Antibody recognition of a DUF1330 protein

The target is a bacterial DUF1330 domain-containing protein: MPAYVVITREKTRNQAQLDQYKELAPASFKDHPVVFRARHGRQEVLEGAASENILILEFPSYEEAQAWYQSQEYQEASKHRFQGGDYRIILTEGISAS

The starting antibody Fv, numbered sequentially along each chain, is: VH: QVELVQSGAEVKKPGESLKISCKGSGYSGYSPYDGWVRQAPGKGLEWMGIIYPYYGITRYSPSFQGQVTISADKSISTAYLQWSSLKASDTAMYYCATEPDWWGSLKYWGQGTLVTVSS VL: DIALTQPASVSGSPGQSITISCTGTSSDVGYELIFSWYQQHPGKAPKLMIYDDSSRRSGVSNRFSGSKSGNTASLTISGLQAEDEADYYCSSFESGTEEYVFGGGTKLTVL

Structure prediction before any mutation:
């Protein structure tokens, strides 16, 4: 069963901290297979909270997505994310393609 | 922390095959991207394509679709660029690069592999 | 489809500020391009300087700054130094196909 991590940034609070997050977060993928399913495309908030940016990541399983999120590399980067902006990050189980 | 080391310079004749490599340490060669960029002598940078090594998903620039093969061996963190039949116009510097970030930028680059194709 | 246009060359004297422009077009009406900038010295691999329009890569001097207005990106180098003499490339990303596009490059000469 694939899994999806939906990452939205609702508000930027500290650009310097967000820049540090952008510098550090990518290294967290080295041991974690991932594919981008949406990034930097057109977006529109149809209802609800504002969104400055959205990413949709696919992992091979729910457990693999959890392992990435809980990894040391990502957790170190995420300290800057917490200071840099207001995010909503949701992990959900996906539907098998076959 | 990421380091990309490319195979050495190649001098080839038209019609010969070639496979060059890019070995990563630290992050690279596994996920999310290993990409290739061409630079003909005195010319600009041209993106050739990328691979998601774990998924085996390859995306080619339209200009290079069918002209080269991009592949990877994730067990040794190595990406490859391959020609079945070289042309003189394939003479160029070839860089591997990886986009570890989510912003459409190539952060880490190999040192380049010079390929010279001449009679 | 994304196309990026840069001037072929720019020049400046040590200590001056210079700006390199990059104008992008996209076949998707209303699509906001996201720009990166690379510096390349002769015989060297390109080096990422600016990403996400204005984010400076760690270790890049704060003399380099990026900005964007509409689909025109600008790289500004303040306090110009001899080592800044290089080729500069803008780049953008086509989200639907995950294609990278480079501009034709701008040769910066420091006089």

All structures and effects on binding described here are computed predictions, not measurements.

The first design, H:Y30I+H:W102L, is predicted to preserve affinity (H: and L: mark the heavy and light chains; target residues have no prefix). H:I30 rests on H32 instead of D31 and P33. H:L102 loses I7 and A25 but keeps F29, F36 and L55, suggesting that this hydrophobic patch tolerates a smaller side chain. The starting antibody remains the template, the best design so far, on which the next is built.

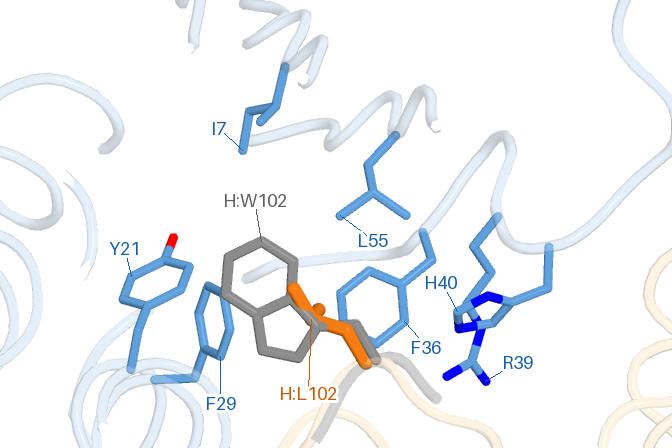
H:W102L near F29, F36 and L55, with the old side chain gray, the new one orange and target residues blue. The close-ups each come from a single predicted structure, whose polar contacts are dashed; the text follows the consensus of the predictions, so the two can differ.

The prediction for H:Y30R+H:Y33Q+H:Y52H is reduced affinity. The three tyrosines lie against D31, P33, V35 and F36, whereas their polar replacements at most graze the target. Lost aromatic packing is a likely cause.

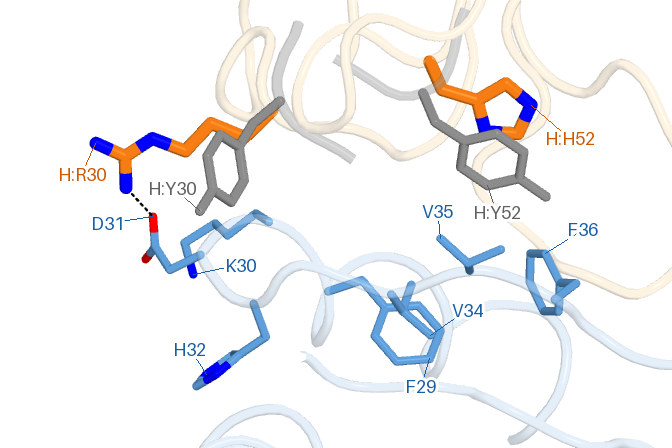
H:Y30R and H:Y52H near D31, V35 and F36.

H:I57T+L:R57N+L:E98D is expected to hurt binding severely. In the template, H:I57 and L:R57 only skim the target, while L:E98 forms a salt bridge with R39. The shorter aspartate might not reach, but the new complex is too uncertain to tell.

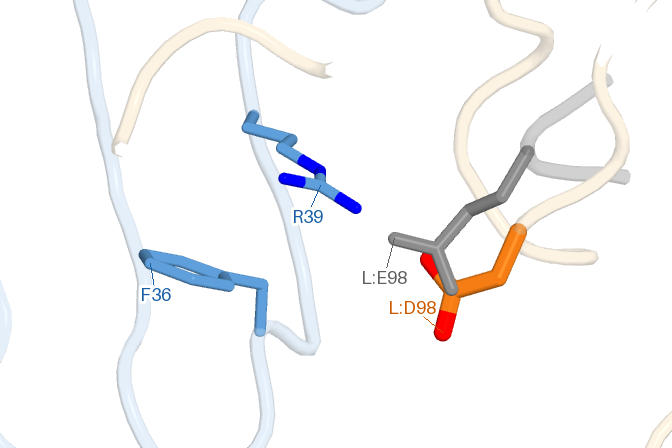
L:E98D near F36 and R39.

All told, H:I57V+H:W103Y+H:K107D is predicted to bind far more weakly. Position H:57 has little contact to lose. H:Y103 keeps K22 but gives up the tryptophan's packing and backbone hydrogen bond with H40. H:D107 loses the lysine's salt bridge and hydrogen bond to E23, which its negative charge may repel.

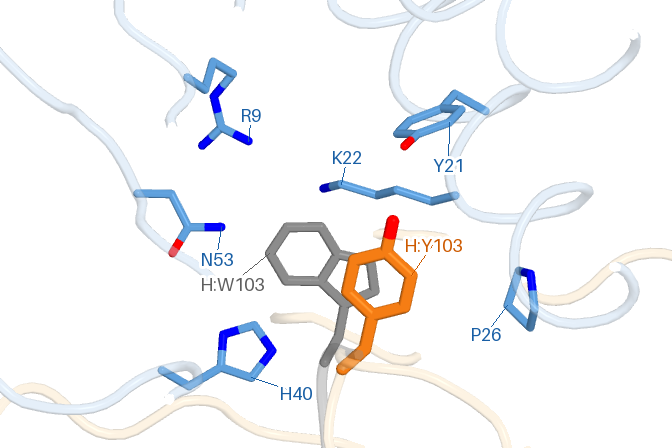
H:W103Y near K22 and H40.

With H:S31Y+H:Y52H, the modelled association improves, and this design becomes the template. H:Y31 lies against K30, where serine had no lasting contact. H:H52 keeps V35 and trades packing on F36 for contact with V34, including a hydrogen bond to its backbone. The backbone of H:G29 and H:Y30 also gains hydrogen bonds to D31, suggesting a better seated first heavy-chain loop, CDR-H1.

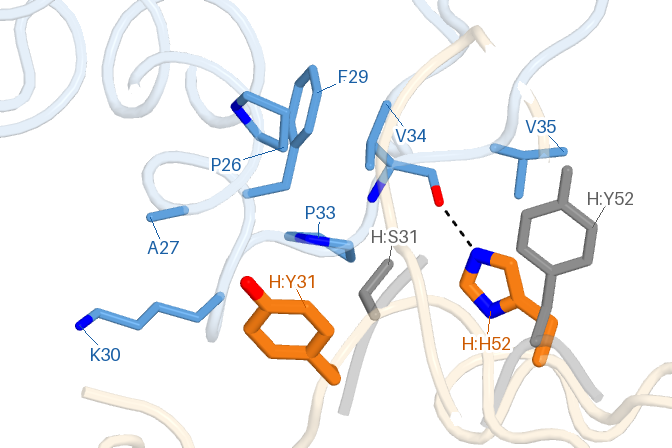
H:S31Y and H:Y52H near K30, V34 and V35.

Variant H:Y30R+H:P32A+H:H52Y is predicted to lower affinity sharply. H:R30 loses the hydrogen bonds to D31 and the packing along D31 to P33, and H:A32 loses the proline's hold on F29 and V34. The restored H:Y52 lacks the bond to V34. H:S28 and H:G29 also release D31, so the disturbance appears to spread along the loop.

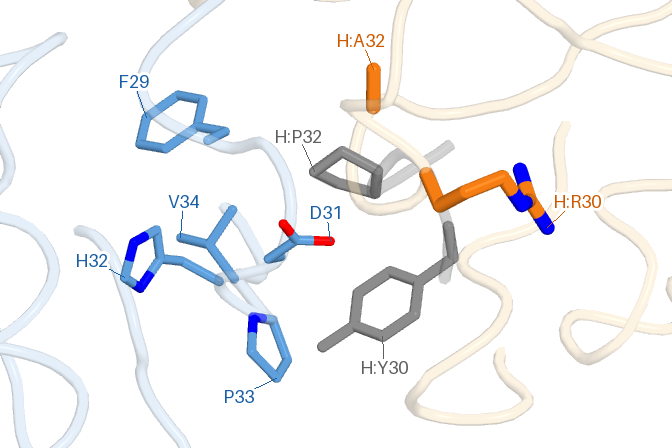
H:Y30R and H:P32A near F29, D31 and V34.

For H:S28H+H:D101V+L:G30K, the computed affinity falls. H:V101 adds hydrophobic contact with F29 and F36 but loses a backbone hydrogen bond to R39, and L:K30 settles against R42. H:H28 loses the serine's hydrogen bonds to D31, and those from H:G29 and H:Y30 vanish too. The added packing apparently cannot compensate.

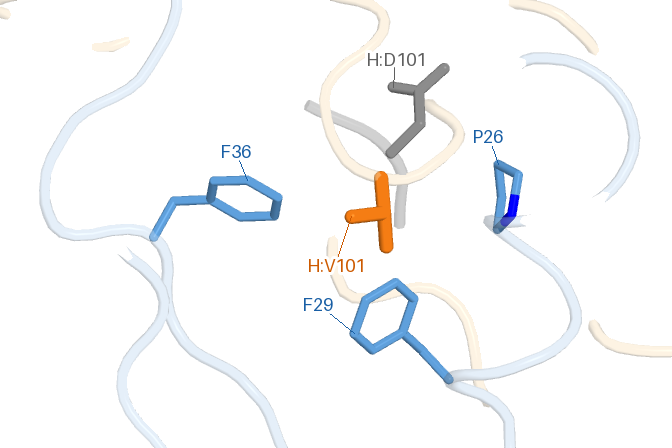
H:D101V near P26, F29 and F36.

H:G26T+H:Y33G is expected to hurt binding. H:T26 loses the glycine's backbone hydrogen bond to K30, perhaps because a branched residue restricts the backbone's shape. H:G33 loses both the tyrosine's packing on F36 and its hydrogen bond to that residue's backbone.

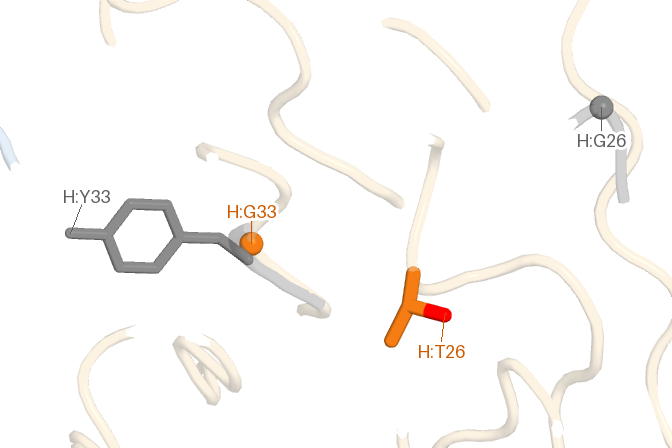
H:G26T and H:Y33G, with the old binder laid onto the new pose and no target residue close enough to draw.

Overall, H:Y27A+H:Y31E+L:S58A is predicted to bind much more weakly. Both tyrosines lie against K30 in the template. H:A27 offers only a backbone hydrogen bond there, and H:E31 makes no stable contact despite its complementary charge. L:A58 still touches E23 but loses its backbone bond. K30 seems better served by aromatic rings than by an acid.

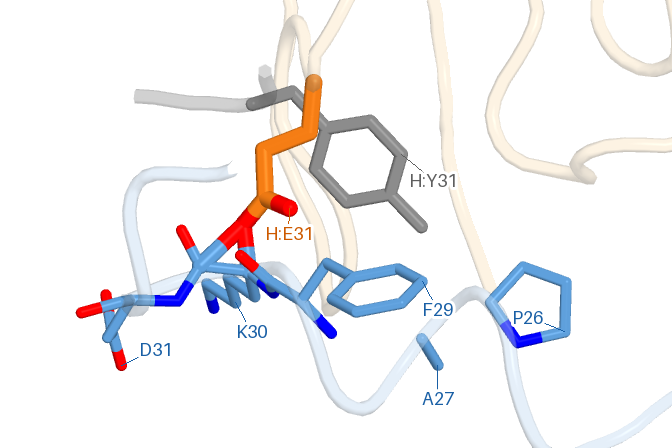
H:Y31E near P26, K30 and D31.

With H:W102F+H:K107R+L:F93L, the predicted association improves, giving a new template. H:F102 sheds Y21 and R39 but still covers A25, F29, F36 and L55. H:R107 rests on P26 instead of pairing with E23, and L:R57 takes over that salt bridge. L:L93 loosens its contact with R39. Phenylalanine may fit the patch more neatly, but no single replacement can be credited.

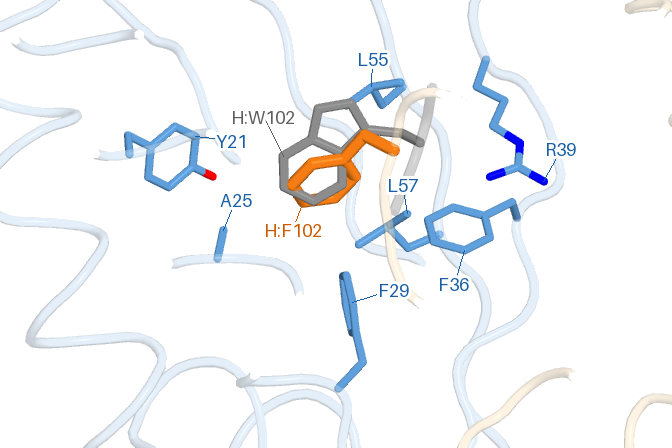
H:W102F near A25, F29, F36 and L55.

Variant H:Y30R+H:Y33W+L:L93F is computed to lower affinity. Arginine again forfeits D31 and P33, and the bulkier H:W33 leaves F36 to bond with the backbone of V34. L:F93 restores packing on R39, seemingly too little to offset these losses.

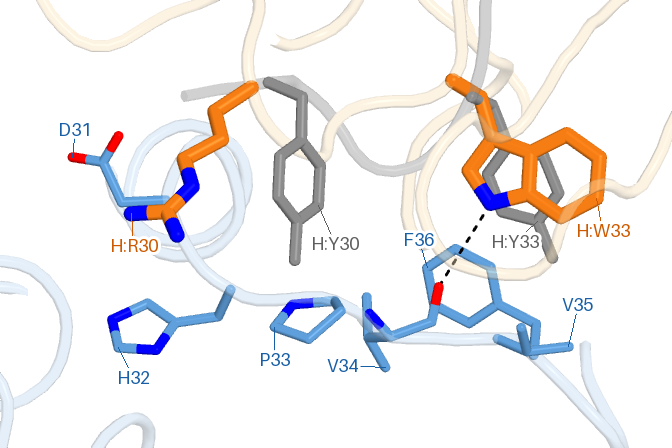
H:Y30R and H:Y33W near D31, V34 and F36.

The prediction for H:Y30R+H:P32R+L:Y31D is weaker binding. Neither arginine finds a stable partner, so their predecessors' contacts with F29, D31, P33 and V34 are lost. L:D31 gives up only glancing contacts. Long, charged side chains appear to suit this stretch less than rings do, even with the acidic D31 nearby.

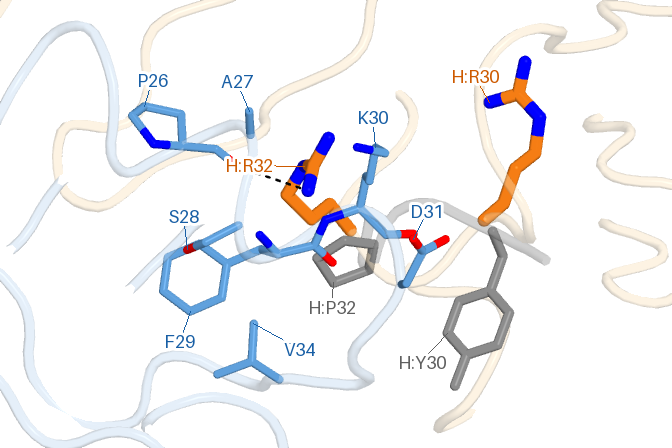
H:Y30R and H:P32R near F29, D31 and V34.

H:Y27A+H:Y33F+L:G30Q is expected to impair binding. H:A27 no longer covers K30. H:F33 still touches F36 but has no hydroxyl to bond with its backbone. L:Q30 gains packing and a hydrogen bond with R42, which apparently count for less.

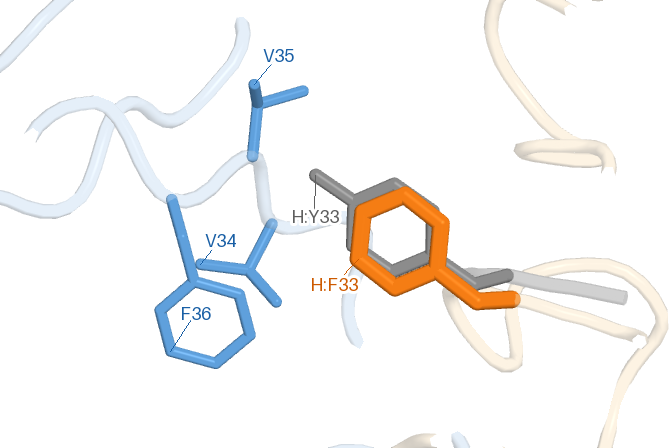
H:Y33F near V34, V35 and F36.

Taken together, H:G29A+L:R57N is predicted to bind far more weakly. H:A29 loses the backbone hydrogen bond to D31, and H:Y31 and H:P32 lose their packing, as if the loop cannot accommodate an extra methyl group. The neutral L:N57 also gives up the salt bridge with E23, so either replacement could be responsible.

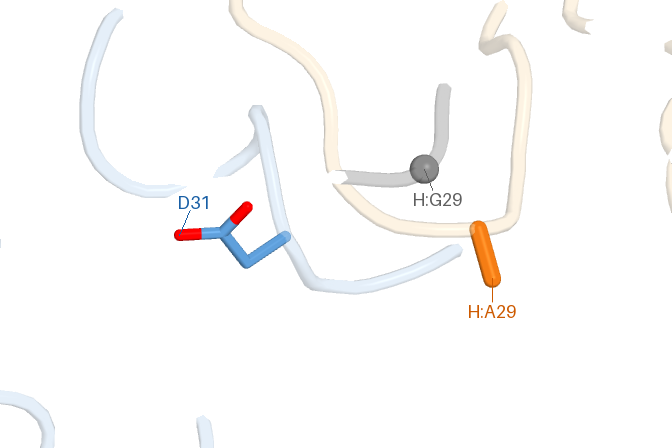
H:G29A near D31.

With H:Y33F+H:Y108F+L:G30E, the modelled association deteriorates. This time H:F33 loses both the hydrogen bond and the packing at F36. Position H:108 has no lasting contact before or after, and a new salt bridge from L:E30 to R42 does not rescue the design.

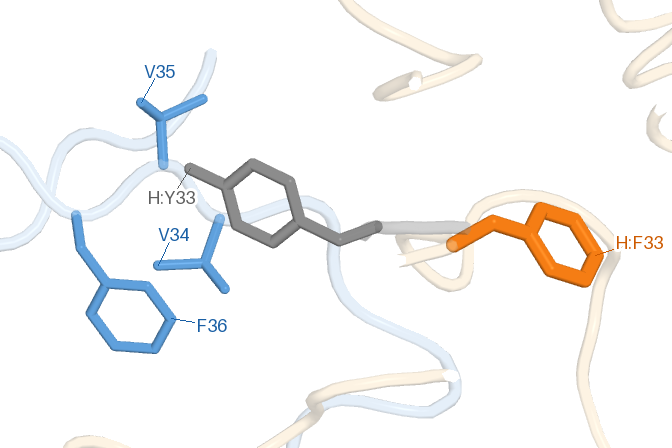
H:Y33F near V34, V35 and F36.

Variant H:P100D+H:D101G+L:Y31E is predicted to enhance affinity and becomes the template. H:D100 packs against P26, which proline only brushed, while H:G101 loses P26 but keeps the backbone bond to R39. L:E31 stays peripheral, like the tyrosine before it. H:F102 now also reaches P26, and H:R107 bonds to the backbone of E23. Removing proline and adding glycine may let this loop, CDR-H3, settle more closely.

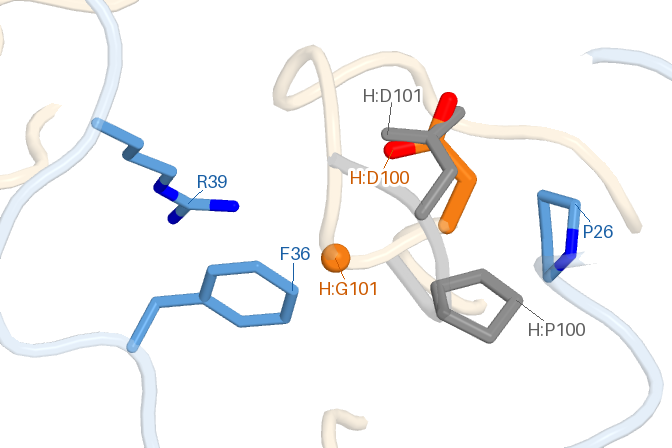
H:P100D and H:D101G near P26, F36 and R39.

This design is the best overall, with a confidently modelled interface and far better predicted binding than the start. It carries H:S31Y+H:Y52H+H:P100D+H:D101G+H:W102F+H:K107R+L:Y31E+L:F93L, and its sequence is: VH: QVELVQSGAEVKKPGESLKISCKGSGYSGYYPYDGWVRQAPGKGLEWMGIIHPYYGITRYSPSFQGQVTISADKSISTAYLQWSSLKASDTAMYYCATEDGFWGSLRYWGQGTLVTVSS VL: DIALTQPASVSGSPGQSITISCTGTSSDVGEELIFSWYQQHPGKAPKLMIYDDSSRRSGVSNRFSGSKSGNTASLTISGLQAEDEADYYCSSLESGTEEYVFGGGTKLTVL

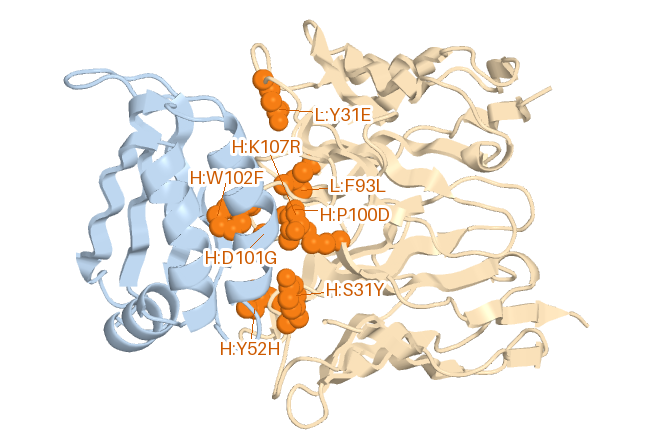
The final complex, with the target pale blue, the binder pale orange and side chains that differ from the start as orange spheres.

Because every design combines replacements, preferences at single positions are inferences. The predictions favor a CDR-H1 that hydrogen-bonds to K30 and D31, largely through its backbone, with small residues at H:G26, H:S28 and H:G29. Rings at H:Y27, H:Y30, H:Y31 and H:P32 cover F29 to V34, while H:Y33 and H:H52 supply polar groups for the backbone of F36 and V34. In CDR-H3, they favor a hydrophobic residue such as H:F102 against F29, F36 and L55, flanked by flexible H:G101 and bulky H:W103. Complementary charges complete the site: H:E99 and L:E98 with R39, L:D52 with K22, and L:R57 with E23.

The predictions disfavor designs with arginine at H:30, an acid at H:107, asparagine at L:57, larger residues in place of the CDR-H1 glycines, or any replacement tried for H:P32 or H:Y33. Extra contacts with R42 do not appear to repay losses at these positions.